# Mutating a minibinder against Hyphomonas CcmA

The starting design was a 70-residue minibinder that laid two of its strands along strands of the cell shape determination protein CcmA from Hyphomonas. All structures and outcomes here were computed, and none was checked by experiment.

Target sequence: MAADKGRAAPPPAPSPAKPAAPAGPNNVIAAGCRVIGNMTLAGSLRLGGEILGDVHCQGALVVEATGKIKGRISAAEIVLAGSLIGEIAATRRMEVSAGGRAEGSIFAPSMRVEGNAVIDGDLLIAPERSPAHIERAKVLSVLTEAPGTTPTGAAG

Starting binder: SSFLDFLRKKLKENGAIELEGTEPESYKAKREPGLVLIELFYDKGKKELPFYIPEDFFNEIKEEYERENQ

In silico complex, binder last:
């Protein structure tokens, strides 16, 4: 396999006649689908099916009433009407709708919980402007962090 | 309790947490290193939805309450 790593510049793209870039990708996994493995998505995900593994969305993760994830989950926004089990991190906000269930370790700077929602486990809420939020978000972030980052220990 | 009401108000105003449904009757705040565990009690003592917040955030709310009620 010879990769074409030498690069003549392509002809200049026509500028600026192109329309604005489309919004980030919207992804859908319908009810009845089952995915085993890890996913990293640049945009949003609307989930009606089941995922076993880690899910990292840069945008919104909308888990429908039939949707389920078991694993490590992060997104900018999480709207949960189905079931999430494991380590759950929203970098901006999380909403648990009536009938939604979140279980395990949960981090969000902002959370809204409707009346019949179930949250079971350790829940940390650290608003974005809090100094503790900044430090905790860095420690808890799974987006783009290199594996093997050593936790800060006491030097003395 | 007037501090419980103030705490809920400040948590909502800061966008930290909004709880729909029945208002809690009481609470406990358990301090841990760097964190405070808030336990809410409903229906004559039923505990629901415990959550942690950063200790400095809790301290800011408590200090504000004390200044407004001196």
């Amino acid at each position: 396999m010879a990769a074409d790593k030498g690069r003549a510049a392509p002809p200049p793209a026509p500028s600026p006649a192109k329309p604005a870039a489309p919004a980030g990708p919207n992804n859908v996994i319908a009810a009845g689908c089952r995915v085993i493995g890890n996913m990293t998505l640049a945009g949003s995900l609307r989930l009606g099916g089941e995922i076993l593994g880690d899910v990292h969305c840069q945008g919104a993760l909308v888990v429908e009433a039939t949707g389920k994830i078991k694993g490590r989950i992060s997104a900018a926004e999480i709207v949960l009407a189905g079931s999430l089990i494991g380590e759950i991190a929203a970098t901006r906000r999380m909403e648990v709708s009536a009938g939604g269930r979140a279980e395990g370790s949960i981090f969000a700077p902002s959370m809204r919980v409707e009346g019949n929602a179930v949250i079971d486990g350790d829940l940390l809420i650290a608003p974005e402007r809090s100094p503790a939020h900044i430090e905790r978000a860095k420690v808890l972030s799974v987006l783009t962090e290199a594996p093997g980052t050593t936790p800060t220990g006491a030097a003395g | 309790s007037s501090f419980l009401d103030f705490l809920r108000k400040k948590l909502k105003e800061n966008g930290a947490i909004e709880l729909e449904g029945t208002e809690p009757e009481s609470y406990k705040a358990k301090r841990e290193p760097g964190l405070v565990l808030i336990e809410l009690f409903y229906d004559k003592g039923k505990k629901e939805l415990p959550f942690y917040i950063p200790e400095d955030f809790f301290n800011e709310i408590k200090e504000e309450y004390e200044r407004e009620n001196q």

On the binder's first strand, Ala16, Glu18 and Glu20 made backbone hydrogen bonds to target Met111 and Val113. On its fourth, Tyr52 paired with target Leu123 and Ile125. Binder Ile17, Leu19, Leu49 and Phe51 met the hydrophobic side chains of this region, while Pro54 and Phe57 rested against target Ala126 and Pro127.

Each candidate was built on the best design so far, called the parent sequence. Residues numbered above 100 always belong to the target, and the others to the binder.

## Candidate 1: E18L/F51K

In silico, the affinity of E18L/F51K declined relative to the parent sequence. Glu18 had lain against target Arg112, and Phe51 against Leu123 and Ile125, but the variant could not be placed reliably. A lysine charge among hydrophobic side chains was a plausible cost, though either mutation could have been responsible.

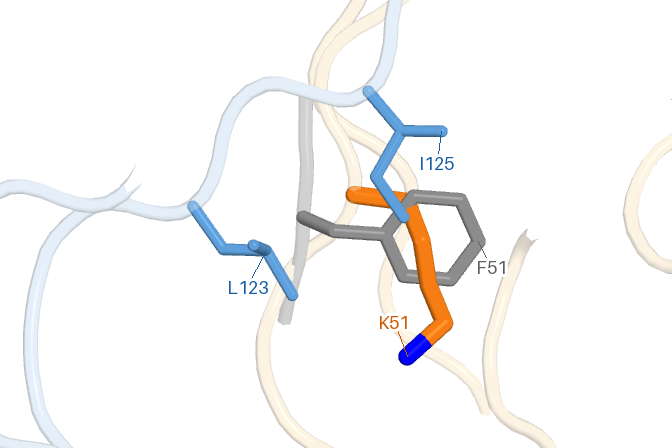
F51K overlaid on the parent's pose near target Leu123 and Ile125, with the old side chain gray, the new one orange and target residues blue. Here and below, any dashes link polar atoms that lie close in one sampled model; a bond that most other predictions lack is treated as absent in the text.

## Candidate 2: F51W

With F51W, the binder was predicted to hold the target more loosely. No dependable pose emerged. Tryptophan is aromatic like phenylalanine but larger, so the space beside target Leu123 and Ile125 may have been too tight for it.

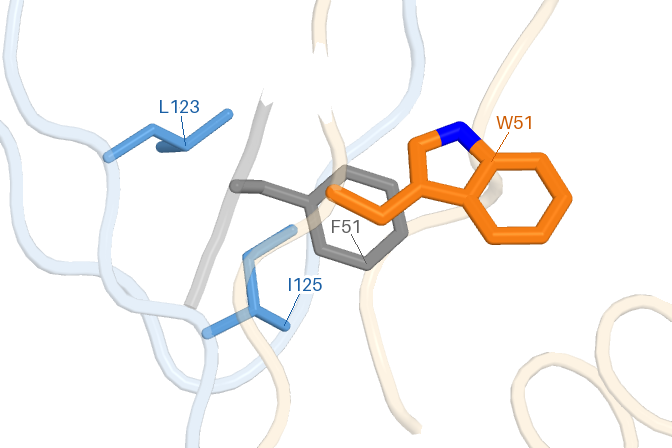
F51W overlaid on the parent's pose beside target Leu123 and Ile125.

## Candidate 3: E20V/Y52R

E20V/Y52R registered as a predicted affinity gain. Val20 gave up glutamate's salt bridge to target Arg112, kept the packing against Arg112 and Glu114, and added a backbone hydrogen bond to Gly115. Binder Glu18 took over the bridge.

Arg52 preserved tyrosine's backbone pairing and its contact with target Leu124 while adding a salt bridge to Asp122. Valine's preference for strands and the new charge pair may both have helped, and both mutations were carried forward.

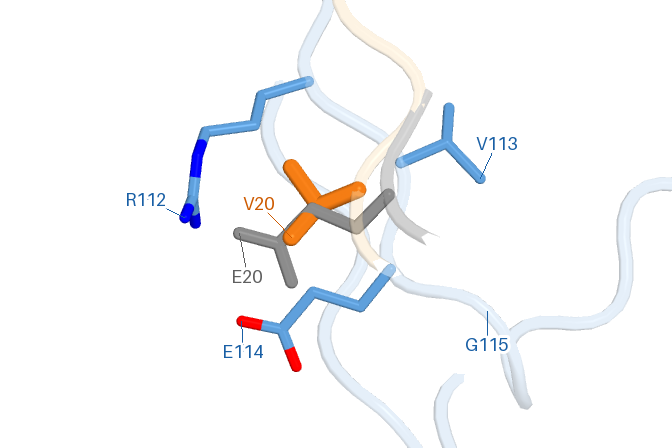
E20V with target Arg112, Val113, Glu114 and Gly115.

## Candidate 4: I17L/S26G/R52K

With I17L/S26G/R52K, binding was expected to be comparable, so the parent sequence stayed. Leu17 touched target Ile125 as well as Met111, and position 26, on the second strand, had no lasting contact either way. Lys52 reproduced the bridge to Asp122, suggesting that either positive side chain could serve.

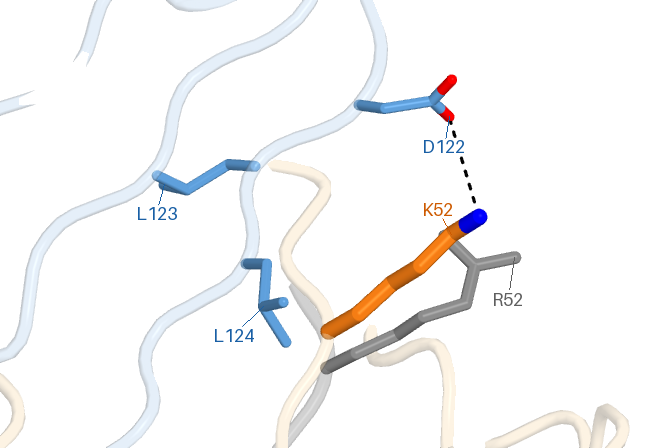
R52K with target Asp122, Leu123 and Leu124.

## Candidate 5: L49G/F51L

The computed affinity of L49G/F51L fell far below the parent's. Leu49 had covered target Val113 and Ile119, and Phe51 had met Leu123. Shrinking both probably stripped too much hydrophobic surface from the fourth strand, although the resulting complex was too uncertain to inspect.

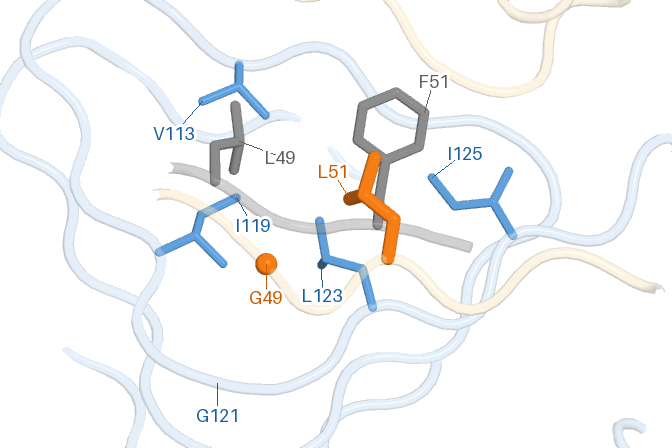
L49G/F51L with target Val113, Ile119, Gly121, Leu123 and Ile125.

## Candidate 6: V20E/E23D/R52Y

As for V20E/E23D/R52Y, the model indicated looser binding. Glu20 recovered its bridge to target Arg112, but sat near the like charge of Glu114 and lost the backbone bond to Gly115. Tyr52 forfeited the Asp122 bridge. Loop position 23 made no steady contact before or after, leaving the two reversions as the likelier causes.

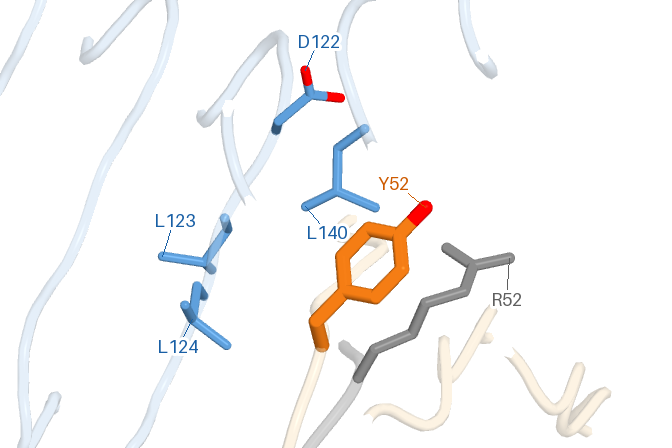
R52Y with target Asp122, Leu123, Leu124 and Leu140.

## Candidate 7: R52N

R52N was flagged as a predicted loss of affinity. Asn52 kept the strand pairing and the contact with target Leu124, and even added a hydrogen bond to the Leu123 backbone. That neutral bond apparently did not replace the salt bridge to Asp122.

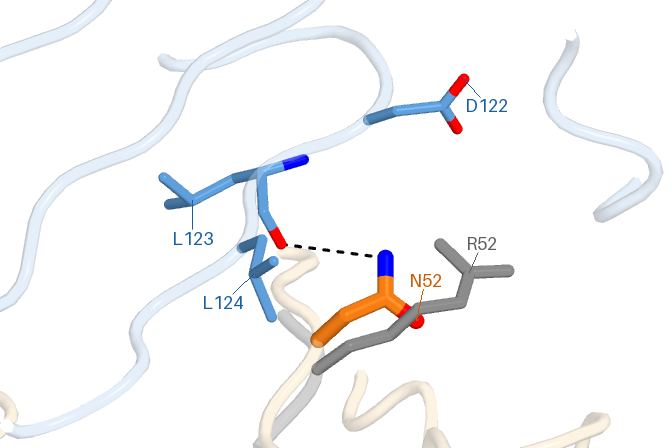
R52N with target Asp122, Leu123 and Leu124.

## Candidate 8: R52Y

With R52Y alone, binding was expected to be poorer. Tyrosine retained the backbone bonds and the packing against target Leu124, losing only the Asp122 bridge. Taken with the lysine and asparagine variants, this pointed to positive charge as the useful feature here.

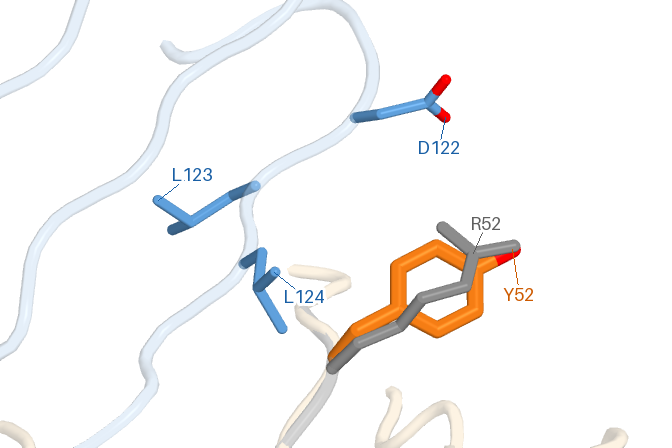
R52Y beside target Asp122, Leu123 and Leu124.

## Candidate 9: L35D/K47M

In silico, affinity dropped sharply for L35D/K47M. Leu35, on the third strand, had leaned on target Arg136, whereas Lys47 had no steady partner. Aspartate might seem a natural match for arginine, but no trustworthy pose formed. Losing a hydrophobic strand residue may have hurt, though the two mutations were not separated.

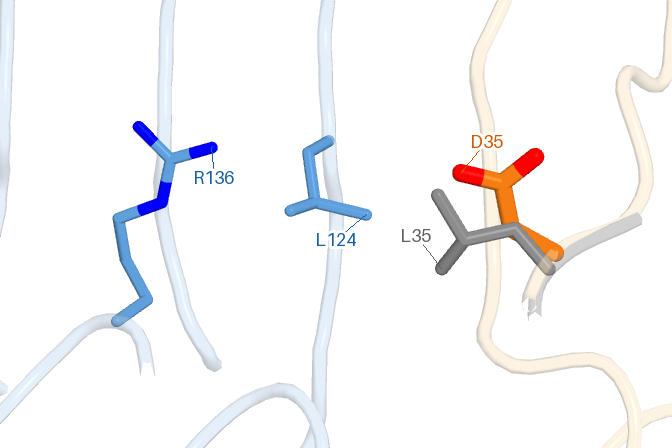
L35D with target Leu124 and Arg136.

## Candidate 10: T22I

The T22I binder was predicted to grip the target much more tightly. Thr22, in the loop after the first strand, had only grazed target Gly115, whereas isoleucine settled against Val113, Glu114 and Gly115. The larger, nonpolar side chain seemed to extend the interface beyond the strand's end, and T22I joined the parent sequence.

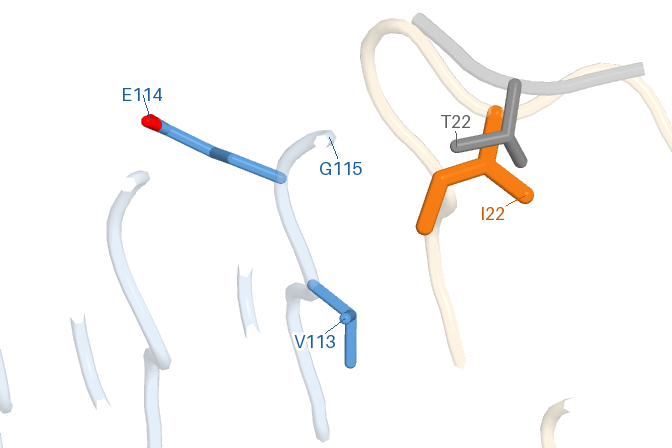
T22I with target Val113, Glu114 and Gly115.

## Candidate 11: G15Y/G21R

G15Y/G21R came out as a large predicted loss. These loop glycines flanked the first strand, with Gly15 hydrogen bonding through its backbone to target Ser110 and Gly21 brushing Gly115. The variant's placement was unresolved. One or both sites may have needed glycine's small size or backbone freedom.

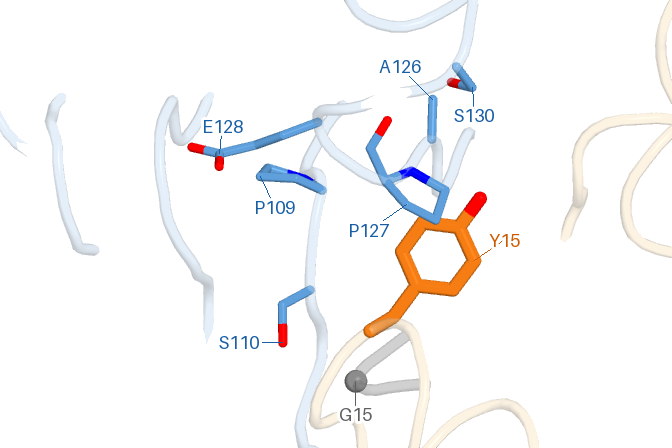
G15Y overlaid on the parent's pose near target Pro109, Ser110, Ala126, Pro127, Glu128 and Ser130.

## Candidate 12: E18R/L35R

Once E18R/L35R was made, expected binding was far poorer. Arg18 kept its backbone bonds, but the packing and salt bridge with target Arg112 gave way to two positive charges side by side. Arg35 still touched Leu124, as leucine had in this parent. Repulsion was the more visible explanation, but position 35 could also have contributed.

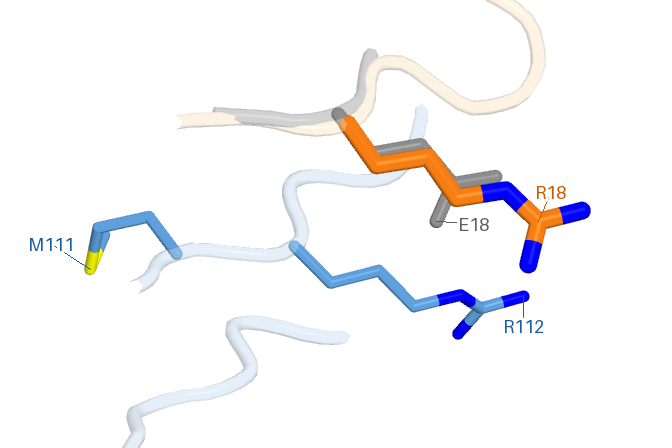
E18R with target Met111 and Arg112.

## Candidate 13: V20Y/F51Y/P54F

Modelled affinity declined steeply with V20Y/F51Y/P54F. Yet the old contacts survived, Tyr20 added a hydrogen bond to target Arg112, and Phe54 reached Ala132, His133 and Arg136. The contacts did not explain the loss. Crowding, or the Tyr51 hydroxyl beside Leu123 and Ile125, remained possibilities.

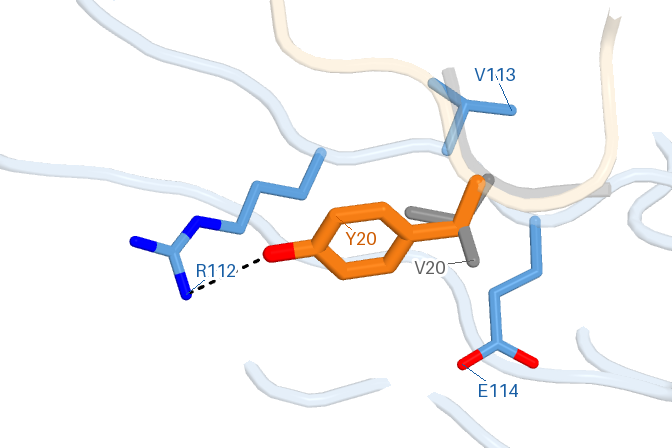
V20Y with target Arg112, Val113 and Glu114.

## Candidate 14: I17L/L19V/P50V

For I17L/L19V/P50V, the prediction was tighter binding, and all three mutations were kept. Leu17 held on to target Met111 and Ile125 but left Val113, while positions 19 and 50 stayed in marginal contact. Elsewhere, binder Lys47 gained hydrogen bonds to the backbones of Gly115 and Ala117, and Ile22 lost its packing against Val113 and Glu114. The benefit may have been indirect, and no single mutation could be credited.

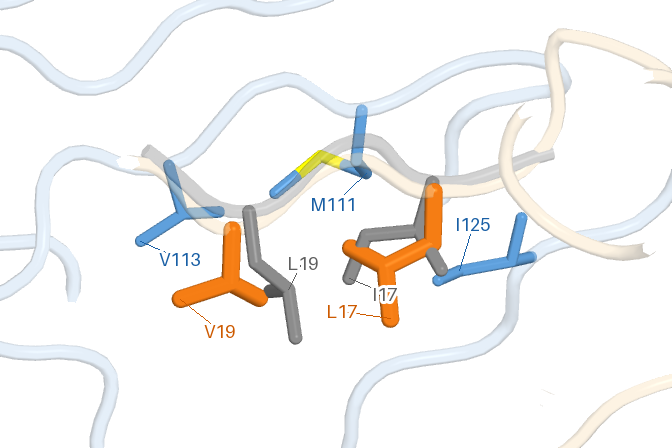
I17L/L19V with target Met111, Val113 and Ile125.

## Candidate 15: L17G/F57W

The calculation flagged a severe affinity loss for L17G/F57W. Leu17 had spanned target Met111 and Ile125, and Phe57, on the second helix, had rested on Pro127. The variant found no convincing position. Glycine would remove packing and loosen the strand, though the bulkier tryptophan could have shared the blame.

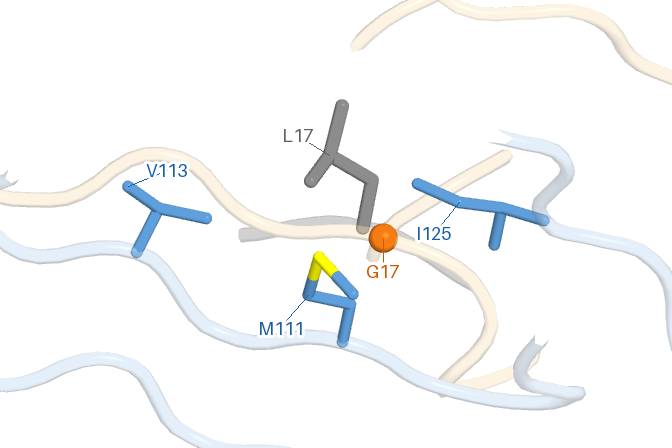
L17G with target Met111, Val113 and Ile125.

## Candidate 16: V19L/F57E

With V19L/F57E, binding was expected to be better, and this became the parent sequence. The restored Leu19 still only skimmed target Val113, and Glu57 let go of Pro127. The binder shifted, so that Ile22 regained Val113 and Glu114 while Lys47 traded its bonds to the target backbone for one to Asn116. Releasing Pro127 may have allowed better seating, but neither mutation was tested alone.

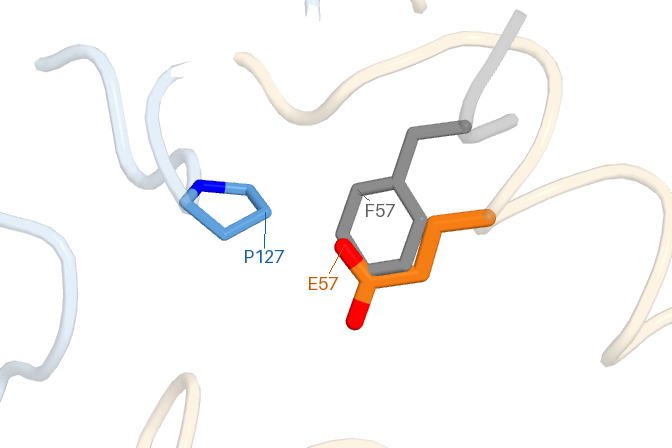
F57E with target Pro127.

## Candidate 17: L35H

The computed affinity of L35H dropped far below that of the parent sequence. Leu35 had by now been resting against target His133, whereas histidine made only glancing contact with Leu124 and Ala132. The more polar ring probably packed less well, against the target or within the binder itself.

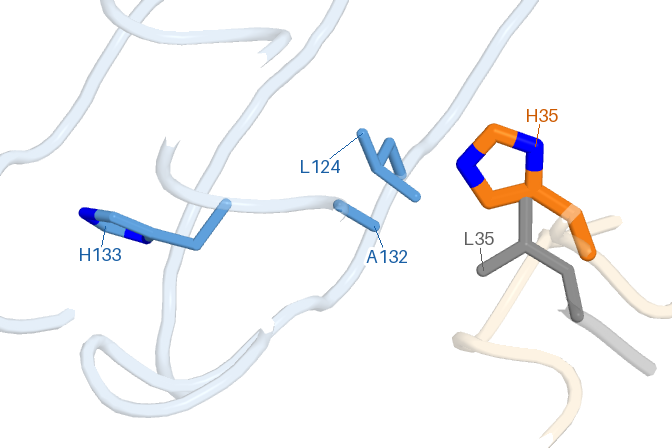
L35H with target Leu124, Ala132 and His133.

## Candidate 18: V20E

On this binder, V20E was predicted to loosen binding greatly. Glu20 kept the backbone bonds and formed a salt bridge to target Arg112, but lost valine's packing against that residue. An extra acid near target Glu114 and binder Glu18 may have cost more than the bridge returned.

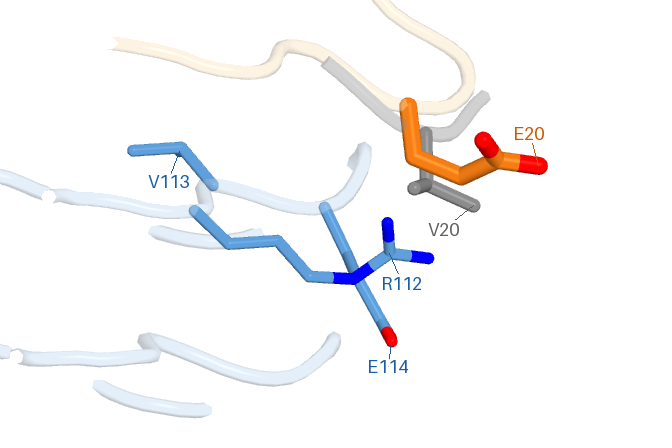
V20E with target Arg112, Val113 and Glu114.

## Candidate 19: E18L/L35A

E18L/L35A registered as a large predicted loss of affinity. No reliable complex was obtained. Leu18 could not supply the salt bridge to target Arg112, and Ala35 was probably too short to reach His133, so either change could have mattered.

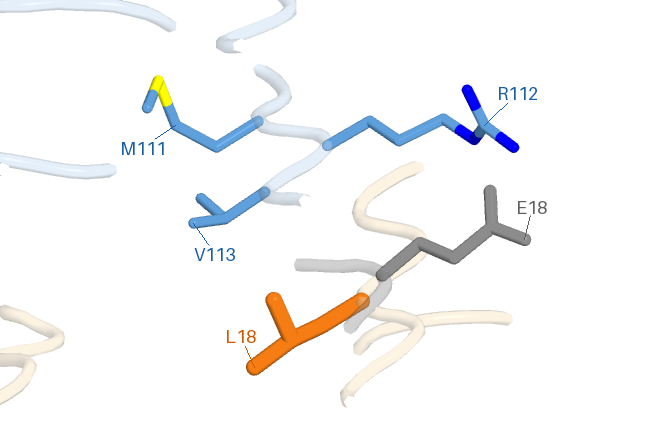
E18L overlaid on the parent's pose near target Met111, Arg112 and Val113.

## The final design and what the predictions favor

The best design was candidate 16, which differed from the start by I17L/E20V/T22I/P50V/Y52R/F57E. Its predicted binding was far better than the starting design's, and its interface was modelled with confidence.

Final binder: SSFLDFLRKKLKENGALELVGIEPESYKAKREPGLVLIELFYDKGKKELVFRIPEDEFNEIKEEYERENQ

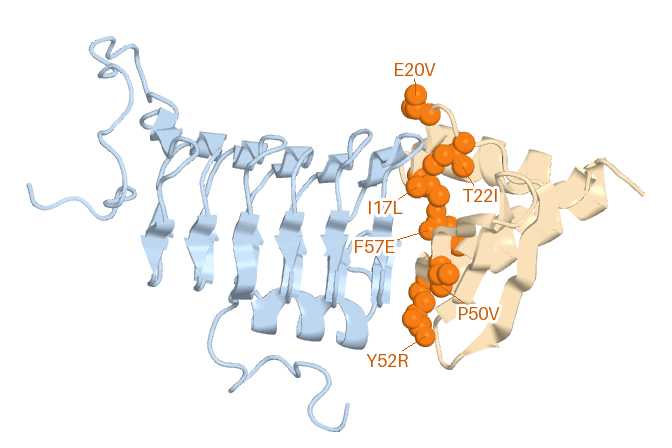
The final complex, with the target pale blue, the binder pale orange and side chains that differ from the start as orange spheres.

The predictions favored a binder that paired its backbone with both target strands, around Met111 to Val113 and Leu123 to Ile125, and covered the site with well-fitting hydrophobic side chains. That meant leucine or isoleucine at binder position 17, valine at 20, isoleucine at 22, leucine at 35 and 49, and phenylalanine at 51. Single mutations supported the choices at 20, 22, 35 and 51, while the others rested on combined changes.

They also favored a positive residue at 52 facing target Asp122 and, less directly, glutamate at 18 facing Arg112. An aromatic residue at 57 was dispensable. The changes to avoid were glutamate at 20, histidine at 35, tryptophan at 51 and loss of the charge at 52. Combined mutations also argued against glycine at 17 or 49, small or charged residues at 35, and replacing the loop glycines at 15 and 21 together.